# Fitting a minibinder to a bacterial PKD domain

How does a small protein grip a surface made largely of exposed hydrophobic side chains? This site, on a PKD domain-containing protein from Brevibacterium, spreads such groups across strands and loops, with an arginine at one side. A binder has to cover them while satisfying the polar atoms it buries.

Target sequence: MTNRRTAFWADASVRYIDLTLFDIPVRVRATPVAYAWDFGDGTTERTTSPGSRPRSVQDARIHHTYSEPGIVTVTLTTYYAGMYSVDGGPWLTIPGQAAVPSAPLELEVFRYHRFLVEEDCLDSPDSPDCSAPEG

The starting minibinder has 79 residues: NEANAPMVLTLAVDDDDEEEKLALAKWPLLAEARKRIKARGLRSVPVLIRVRKNGEVRERRGTVYMDENGDVYLEEEEQ

Predicted structure:
Amino acid sequence: MTNRRTAFWADASVRYIDLTLFDIPVRVRATPVAYAWDFGDGTTERTTSPGSRPRSVQDARIHHTYSEPGIVTVTLTTYYAGMYSVDGGPWLTIPGQAAVPSAPLELEVFRYHRFLVEEDCLDSPDSPDCSAPEG
Amino acid sequence: NEANAPMVLTLAVDDDDEEEKLALAKWPLLAEARKRIKARGLRSVPVLIRVRKNGEVRERRGTVYMDENGDVYLEEEEQ
């Protein structure tokens, strides 16, 4: 909706990945530490909070207001700090951060009309004003 | 020739998490490749990335390079 907030939030869970390197088991533990939001209209934002699903869009901790109707592609990039363990050994720090982009979310922005009421994201999770990009 | 054998990464993925898991798996690959490059006095090492999904295995070849600052990066070959 143009001229109304769209609420956003991310999954902040720690990730565990199992793989092999030369047939040796390796486990990765990745912890989210930062988020880069691309709202698809030329606007980006960086946060250290994943936000949370708000009770209403007006209470959203991470939000964006679109000025033009149409279809936008929203992408979230999650930055992880990580450690890995080789063959059940001690956890080793991985230098730097891993940037993991979400699957693109296509969001249709409608022109605001006076008859719209405030959306409650907890009661209406499928509302177009309440979005959680996958990733 | 074991000296020139690529570093082989194998990763099993589920339907909707391939891209995330692969990005996170490349981390320890880069870390271990750096150790190999430094230990052998090289500038790069070849790698082979195998992704197992739904019983299917796909491979992609690549190379990990170390720059003059000791930072490493992965260049994957096109399929």

Its first strand pairs with the target backbone at Thr20 and Phe22, and its first helix lies across the neighbouring side chains. All structures and binding changes here are computed predictions, with nothing measured. Each round modifies the current lead, the best design so far. Replacements always refer to the binder, and they come in groups, so individual effects are inferences.

## The helix face and its adjoining strand

Round 1: what do Leu11Met and Ala12Asn in the strand do alongside Pro28Gly in the helix?

Result: The variant is a better predicted binder and becomes the current lead. Pro28 rested on target Val28 and Tyr84, whereas glycine only grazes target Val28 and Ile94. Binder Ala25 now reaches target Leu19, and Ala31 reaches target Ile94, so removing the ring may let the helix settle closer. Met11 makes only light contact, and Asn12 nothing lasting.

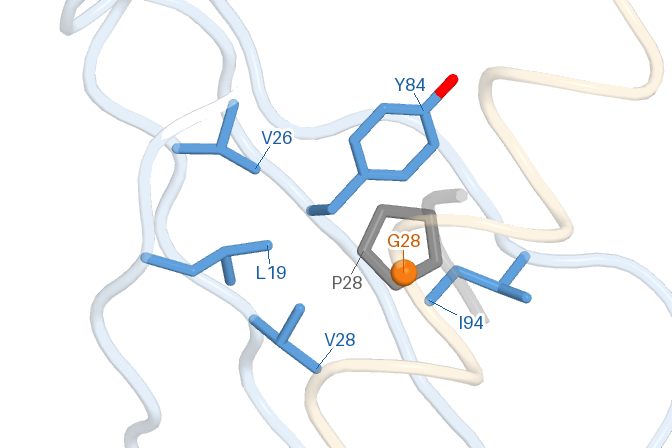
Pro28Gly near target Val28, Tyr84 and Ile94, with the old side chain gray, the new one orange and target residues blue. The close-ups each come from a single predicted structure, whose polar contacts are dashed; a bond that most other predictions lack is treated as absent in the text.

Round 2: how does the helix take Ala23Pro, Ala31His and Arg34Asp?

Result: The set is predicted to diminish binding. His31 adds target Pro95 to alanine's partners, Tyr84 and Ile94, while Asp34 loses arginine's faint touch on that proline. Pro23 still meets target Val100, but binder Glu20 loses target Tyr80 and Val100, perhaps because proline distorts the helix.

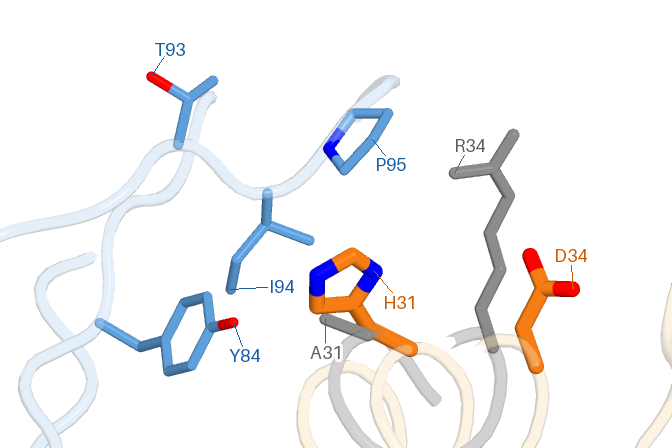
Ala31His and Arg34Asp beside target Tyr84, Ile94 and Pro95.

Round 3: what about Lys21Leu with Ala25Glu, a helical turn apart?

Result: The pair is predicted to be severely damaging, and no reliable complex emerges. In the lead, Lys21 lies against target Ile17 and Ala25 against target Leu19. A carboxylate would plausibly be a poor neighbour for that leucine.

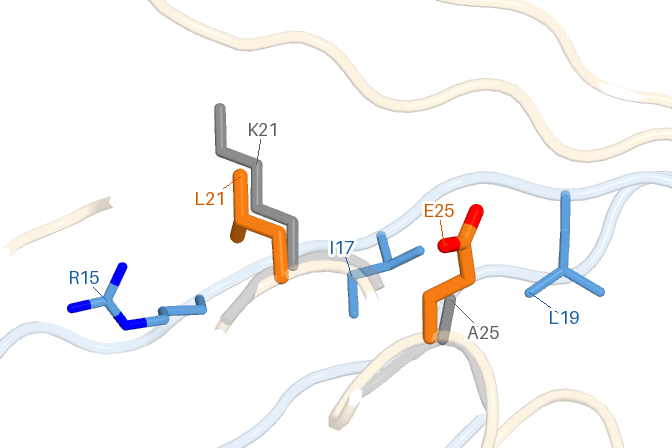
Ala25Glu and Lys21Leu near target Arg15, Ile17 and Leu19.

Round 4: what follows from Pro6Asp in a loop, plus Gly28Ser and Leu29His?

Result: This is a far poorer predicted binder, with no dependable placement. Pro6 only brushed target Phe22, but Leu29 covered target Leu21 and Gly28 faced target Val28. Both helix replacements bring polar groups to a greasy surface, a possible cause.

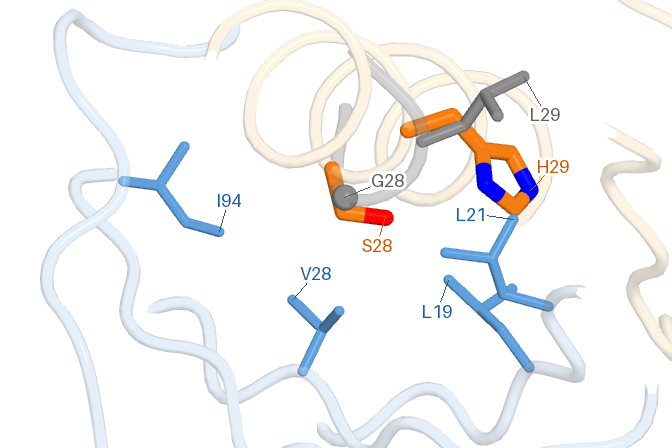
Gly28Ser and Leu29His with target Leu19, Leu21, Val28 and Ile94.

Round 5: how do Val8Pro in the strand and Lys35Arg and Arg36Tyr in the helix fare?

Result: They underperform in silico. Val8 made a backbone hydrogen bond with target Phe22, and proline, which lacks an amide hydrogen, makes none. The binder shifts, also losing Thr10's bond to target Thr20. Tyr36 keeps arginine's contact with target Phe22 and Arg35 stays peripheral, so broken strand pairing is the likely cause.

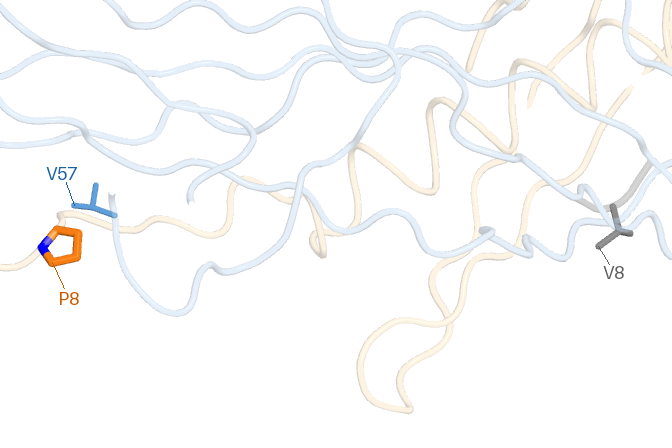
Val8Pro with target Val57, the old binder overlaid on the new pose.

Round 6: what happens with Leu9Met, Leu24Phe and Lys35Arg?

Result: The combination is predicted to be tolerated, with little change, and the lead stays. Met9 covers target Leu19 and Leu21 as leucine did. Phe24 keeps target Arg15, Ile17, Ala30, Tyr80 and Val100, though binder Glu20 and Ala23 lose some contact. Both sites seem to accept a moderately different hydrophobic shape.

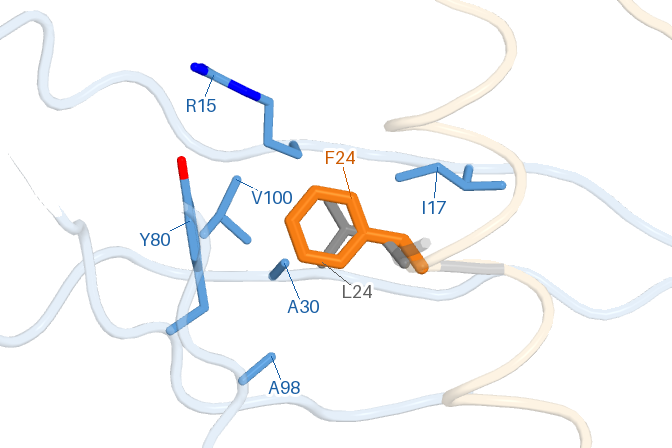
Leu24Phe among target Arg15, Ile17, Ala30, Tyr80 and Val100.

Round 7: what do Glu20Thr, Leu24Ile and Glu32Asp do along the helix?

Result: They are predicted to diminish binding. Thr20 lacks glutamate's salt bridge to target Arg15, Ile24 loses target Arg15 and Val100, and Asp32 loses the hydrogen bond to target Tyr84. Shorter reach may be the common problem. A new salt bridge from binder Asp17 to target Arg15 apparently does not compensate.

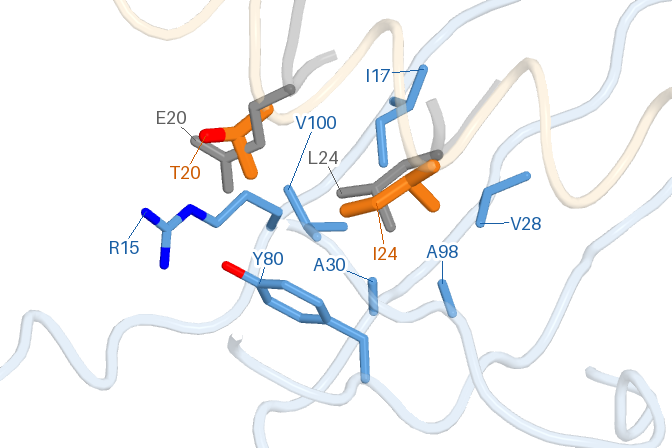
Leu24Ile and Glu20Thr near target Arg15, Ile17, Tyr80 and Val100.

## Around the strand edge and the target's loops

Round 8: what is the effect of Leu9Tyr, Ala25Lys and Arg34Lys?

Result: The variant underperforms badly in silico and cannot be positioned with confidence. Leu9 and Ala25 both touched target Leu19, so a bulky ring and a long charged chain may crowd that spot. Arg34 had hardly any contact to lose.

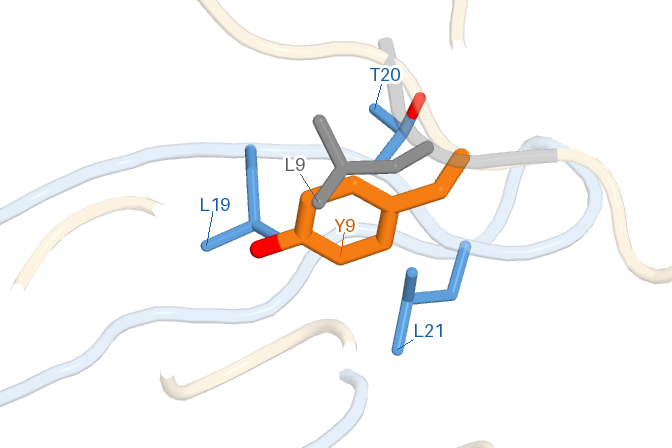
Leu9Tyr near target Leu19, Thr20 and Leu21, the variant overlaid on the earlier design's pose.

Round 9: how about Met7Glu and Val8Ile in the strand, with Gly28Val?

Result: This is a poorer predicted binder. Glu7 largely gives up methionine's contact with target Phe22. The strand also slips: Thr10 bonds to target Phe22 instead of Thr20, displacing position 8. Binder Val28 now presses on target Val28, but Ala25 loses target Leu19, suggesting that the added bulk props the helix away.

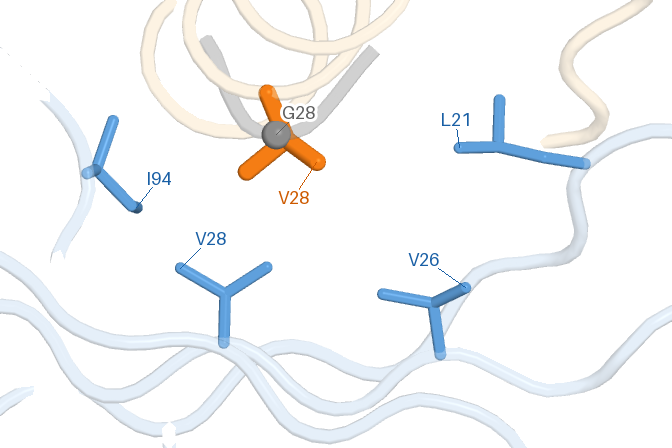
Gly28Val facing target Leu21, Val26, Val28 and Ile94.

Round 10: what comes of Trp27Phe, Glu32Ile and Arg36Tyr, all in the helix?

Result: The trio is predicted to boost binding and is carried forward as the current lead. Phe27 gives up target Tyr80 but gains Gly96, keeping Ala81, Gly82, Ile94, Gln97 and Ala98. Ile32 trades a hydrogen bond for a wider hydrophobic footprint on target Leu21, Val26 and Tyr84, plausibly a better match there. Binder Lys35 now hydrogen bonds to that tyrosine, and Tyr36 stays on target Phe22.

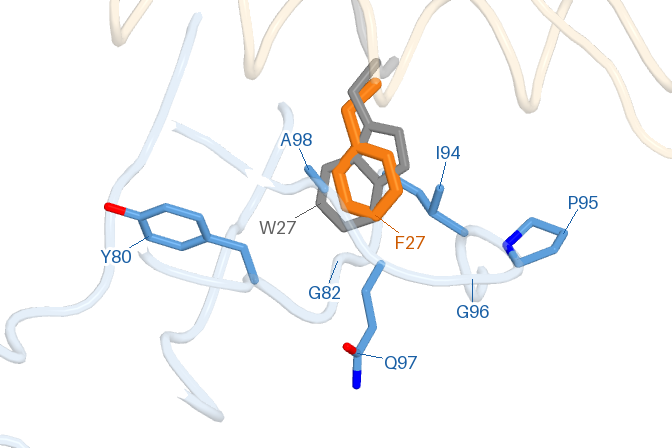
Trp27Phe beside target Tyr80, Gly82, Ile94, Gly96 and Ala98.

Round 11: where do Met7Val, Leu9Gln and Tyr36Val take the design?

Result: They are predicted to be highly damaging. The strand abandons target Thr20 and Phe22 and pairs with target Ala7 and Trp9 instead, while Val36 moves to target Leu21 and Ile24. Shrinking the side chains around target Phe22 and making position 9 polar probably removes what held the strand in place.

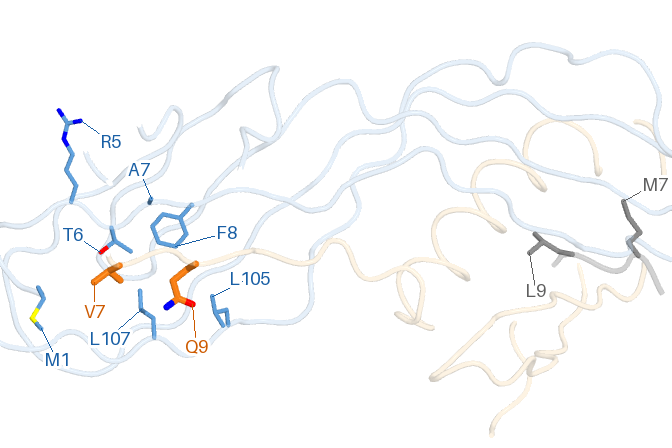
Leu9Gln and Met7Val near target Thr6, Ala7 and Phe8, the old binder overlaid on the new pose.

Round 12: what do Phe27Tyr and Ala31Leu, on successive helical turns, bring?

Result: Predicted binding diminishes sharply, and no convincing complex forms. Phe27 and Ala31 both lay against target Ile94. The added hydroxyl may lack a partner, or the leucine may lack room.

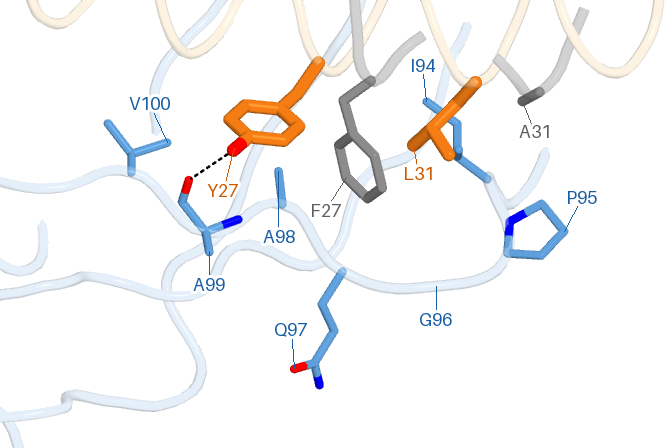
Phe27Tyr and Ala31Leu along the target stretch from Ile94 to Val100.

Round 13: what about Val8Ser, Gly28Arg and Ala31Gly?

Result: The design is a much poorer predicted binder, and its placement is uncertain. Arginine puts bulk and charge opposite target Val28, while Gly31 removes the methyl that met target Tyr84 and Ile94. Serine could keep Val8's backbone bond, but favors strands less.

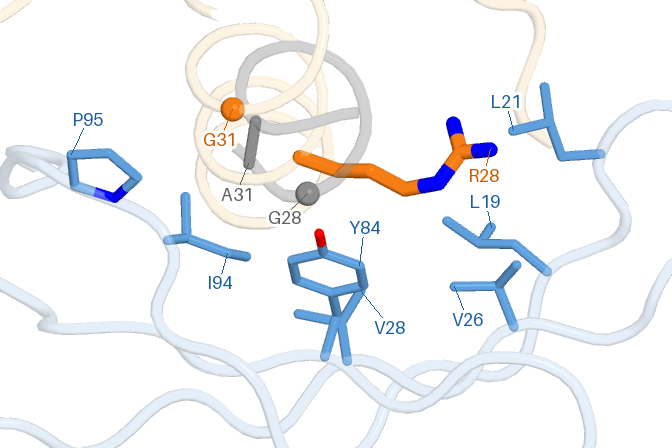
Gly28Arg and Ala31Gly near target Val28, Tyr84 and Ile94.

## Along the hydrophobic face of the helix

Round 14: how does the helix respond to Lys21His, Leu24Met and Phe27Met?

Result: It underperforms by a wide margin in silico. His21 and Met24 keep their predecessors' target partners. Met27 holds target Ile94 and Ala98 and picks up Tyr80, but loses Ala81, Gly82, Gly96 and Gln97. A flexible chain may cover this shallow patch less well than a flat ring.

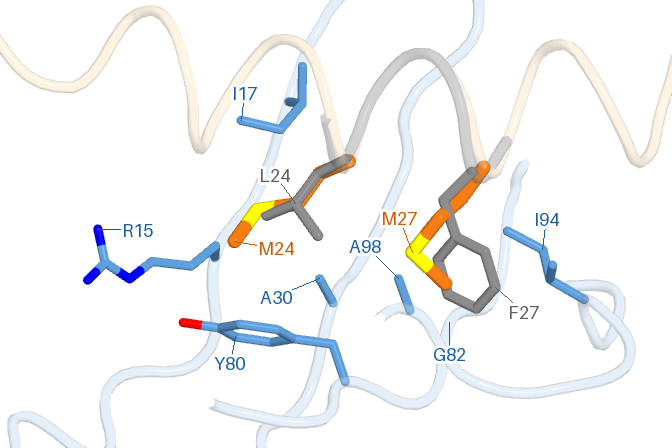
Phe27Met and Leu24Met with target Ile17, Tyr80, Gly82, Ile94 and Ala98.

Round 15: what happens with Ile32Phe and Ile37Gln near the helix's end?

Result: The pair is predicted to be advantageous and becomes the current lead. Phe32 keeps target Leu21 and exchanges Val26 and Tyr84 for Phe22 and Val86, although binder Lys35 loses its hydrogen bond. Position 37 has no lasting target contact either way, so the ring is the likelier contributor.

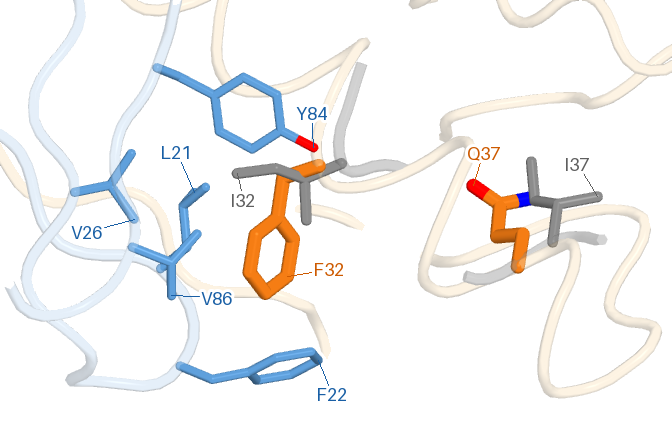
Ile32Phe and Ile37Gln, shown with target Leu21, Phe22, Tyr84 and Val86.

Round 16: what do Glu20Ala, Phe27Ile and Phe32Leu do?

Result: They are predicted to diminish binding drastically, leaving no trustworthy pose. The acid that paired with target Arg15 goes, along with the rings on target Ile94 and Leu21. Any of these losses could be responsible.

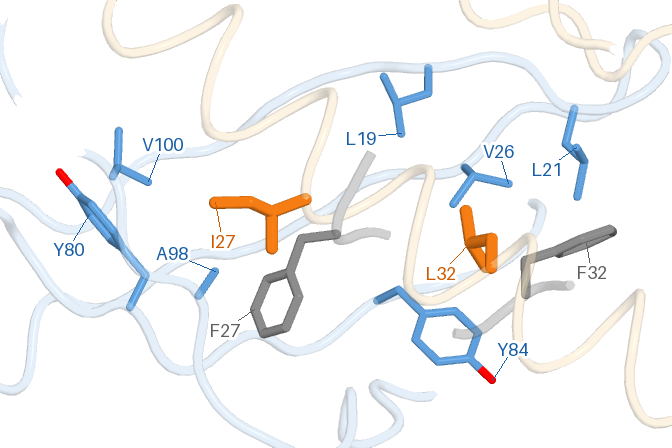
Phe27Ile and Phe32Leu near target Leu21, Tyr80, Tyr84 and Ala98.

Round 17: how do Ala31Val and Phe32Trp fare side by side?

Result: They make a far poorer predicted binder. Val31 loses target Tyr84, and Trp32 gains it at the expense of target Phe22. Binder Met11, Phe27 and Leu29 also shed contacts. Extra bulk may unseat the helix, despite new hydrogen bonds to target Tyr80 and Tyr84.

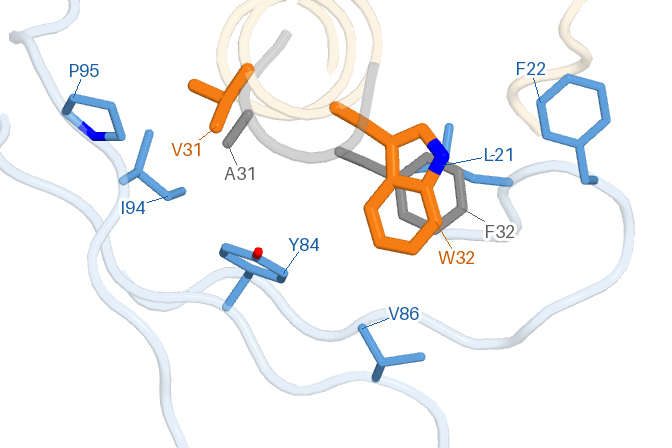
Phe32Trp and Ala31Val among target Leu21, Phe22, Tyr84, Val86 and Ile94.

Round 18: what follows from Leu9Trp, Lys21Tyr and Leu24Asp?

Result: The set is predicted to be very damaging, with no credible binding arrangement. Asp24 would bury a charge where leucine met target Ile17, Ala30 and Tyr80. The new rings may also crowd target Leu19 and Ile17.

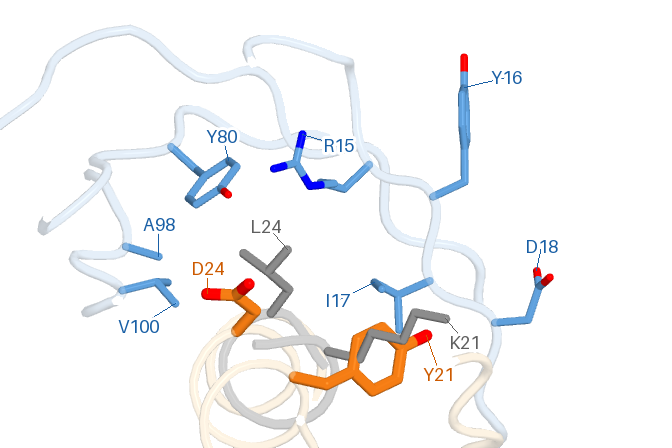
Leu24Asp and Lys21Tyr near target Arg15, Ile17 and Tyr80, the variant overlaid on the earlier design's pose.

Round 19: what is the effect of Pro6Tyr, Leu24Trp and Phe27Lys?

Result: The variant underperforms heavily in silico. Trp24 loses target Arg15 and spreads onto Val28, Gly82 and Ala98, but Lys27 merely skims target Ile94 and Ala98. Losing the ring's coverage probably outweighs tryptophan's extra reach. Tyr6, like proline, only brushes target Phe22.

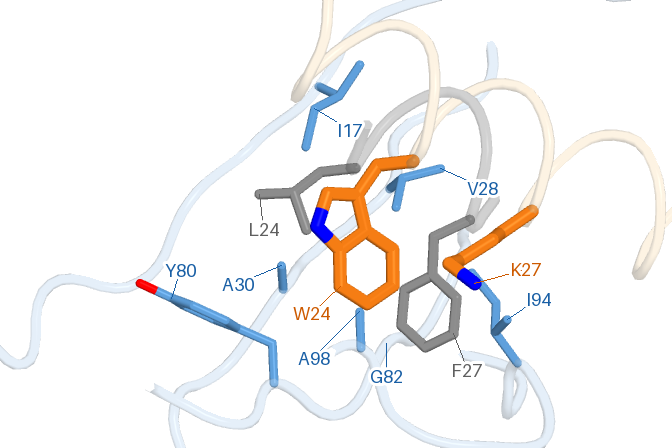
Leu24Trp and Phe27Lys with target Ile17, Tyr80, Gly82, Ile94 and Ala98.

## What this target asks of a binder

The best design is the lead from round 15, a far better predicted binder than the start. It carries Leu11Met, Ala12Asn, Trp27Phe, Pro28Gly, Glu32Phe, Arg36Tyr and Ile37Gln.

Final sequence: NEANAPMVLTMNVDDDDEEEKLALAKFGLLAFARKYQKARGLRSVPVLIRVRKNGEVRERRGTVYMDENGDVYLEEEEQ

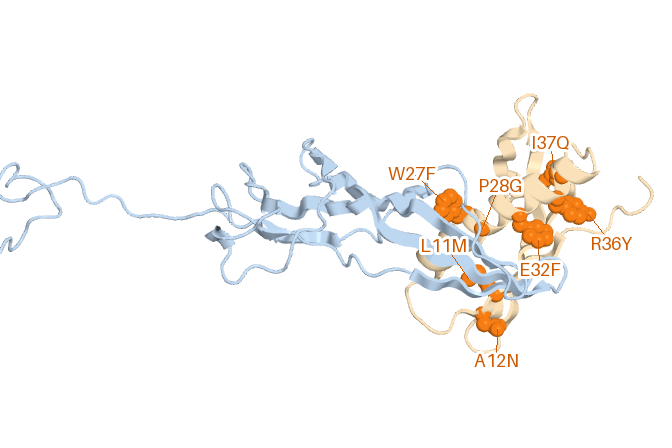
The final complex, target pale blue and binder pale orange, with side chains that differ from the start as orange spheres.

The predictions favor a strand that bonds through binder positions 8 and 10 to target Phe22 and Thr20. Leucine or methionine suits position 9, over target Leu19 and Leu21, while Met7 and Tyr36 flank target Phe22.

On the helix, they favor leucine or phenylalanine at 24 against target Ile17 and Tyr80, phenylalanine at 27 beside target Gly82 and Ile94, and phenylalanine at 32 among target Leu21, Phe22 and Val86. Leu29 covers target Leu21, Glu20 pairs with target Arg15, and Lys21 rests on target Ile17. Between the large side chains, small ones do best: alanine at 25 and 31, glycine at 28.

Although no replacement is tested alone, the predictions argue against proline in the pairing strand, bulk at those small positions, charge on the hydrophobic face, and non-aromatic residues at 27.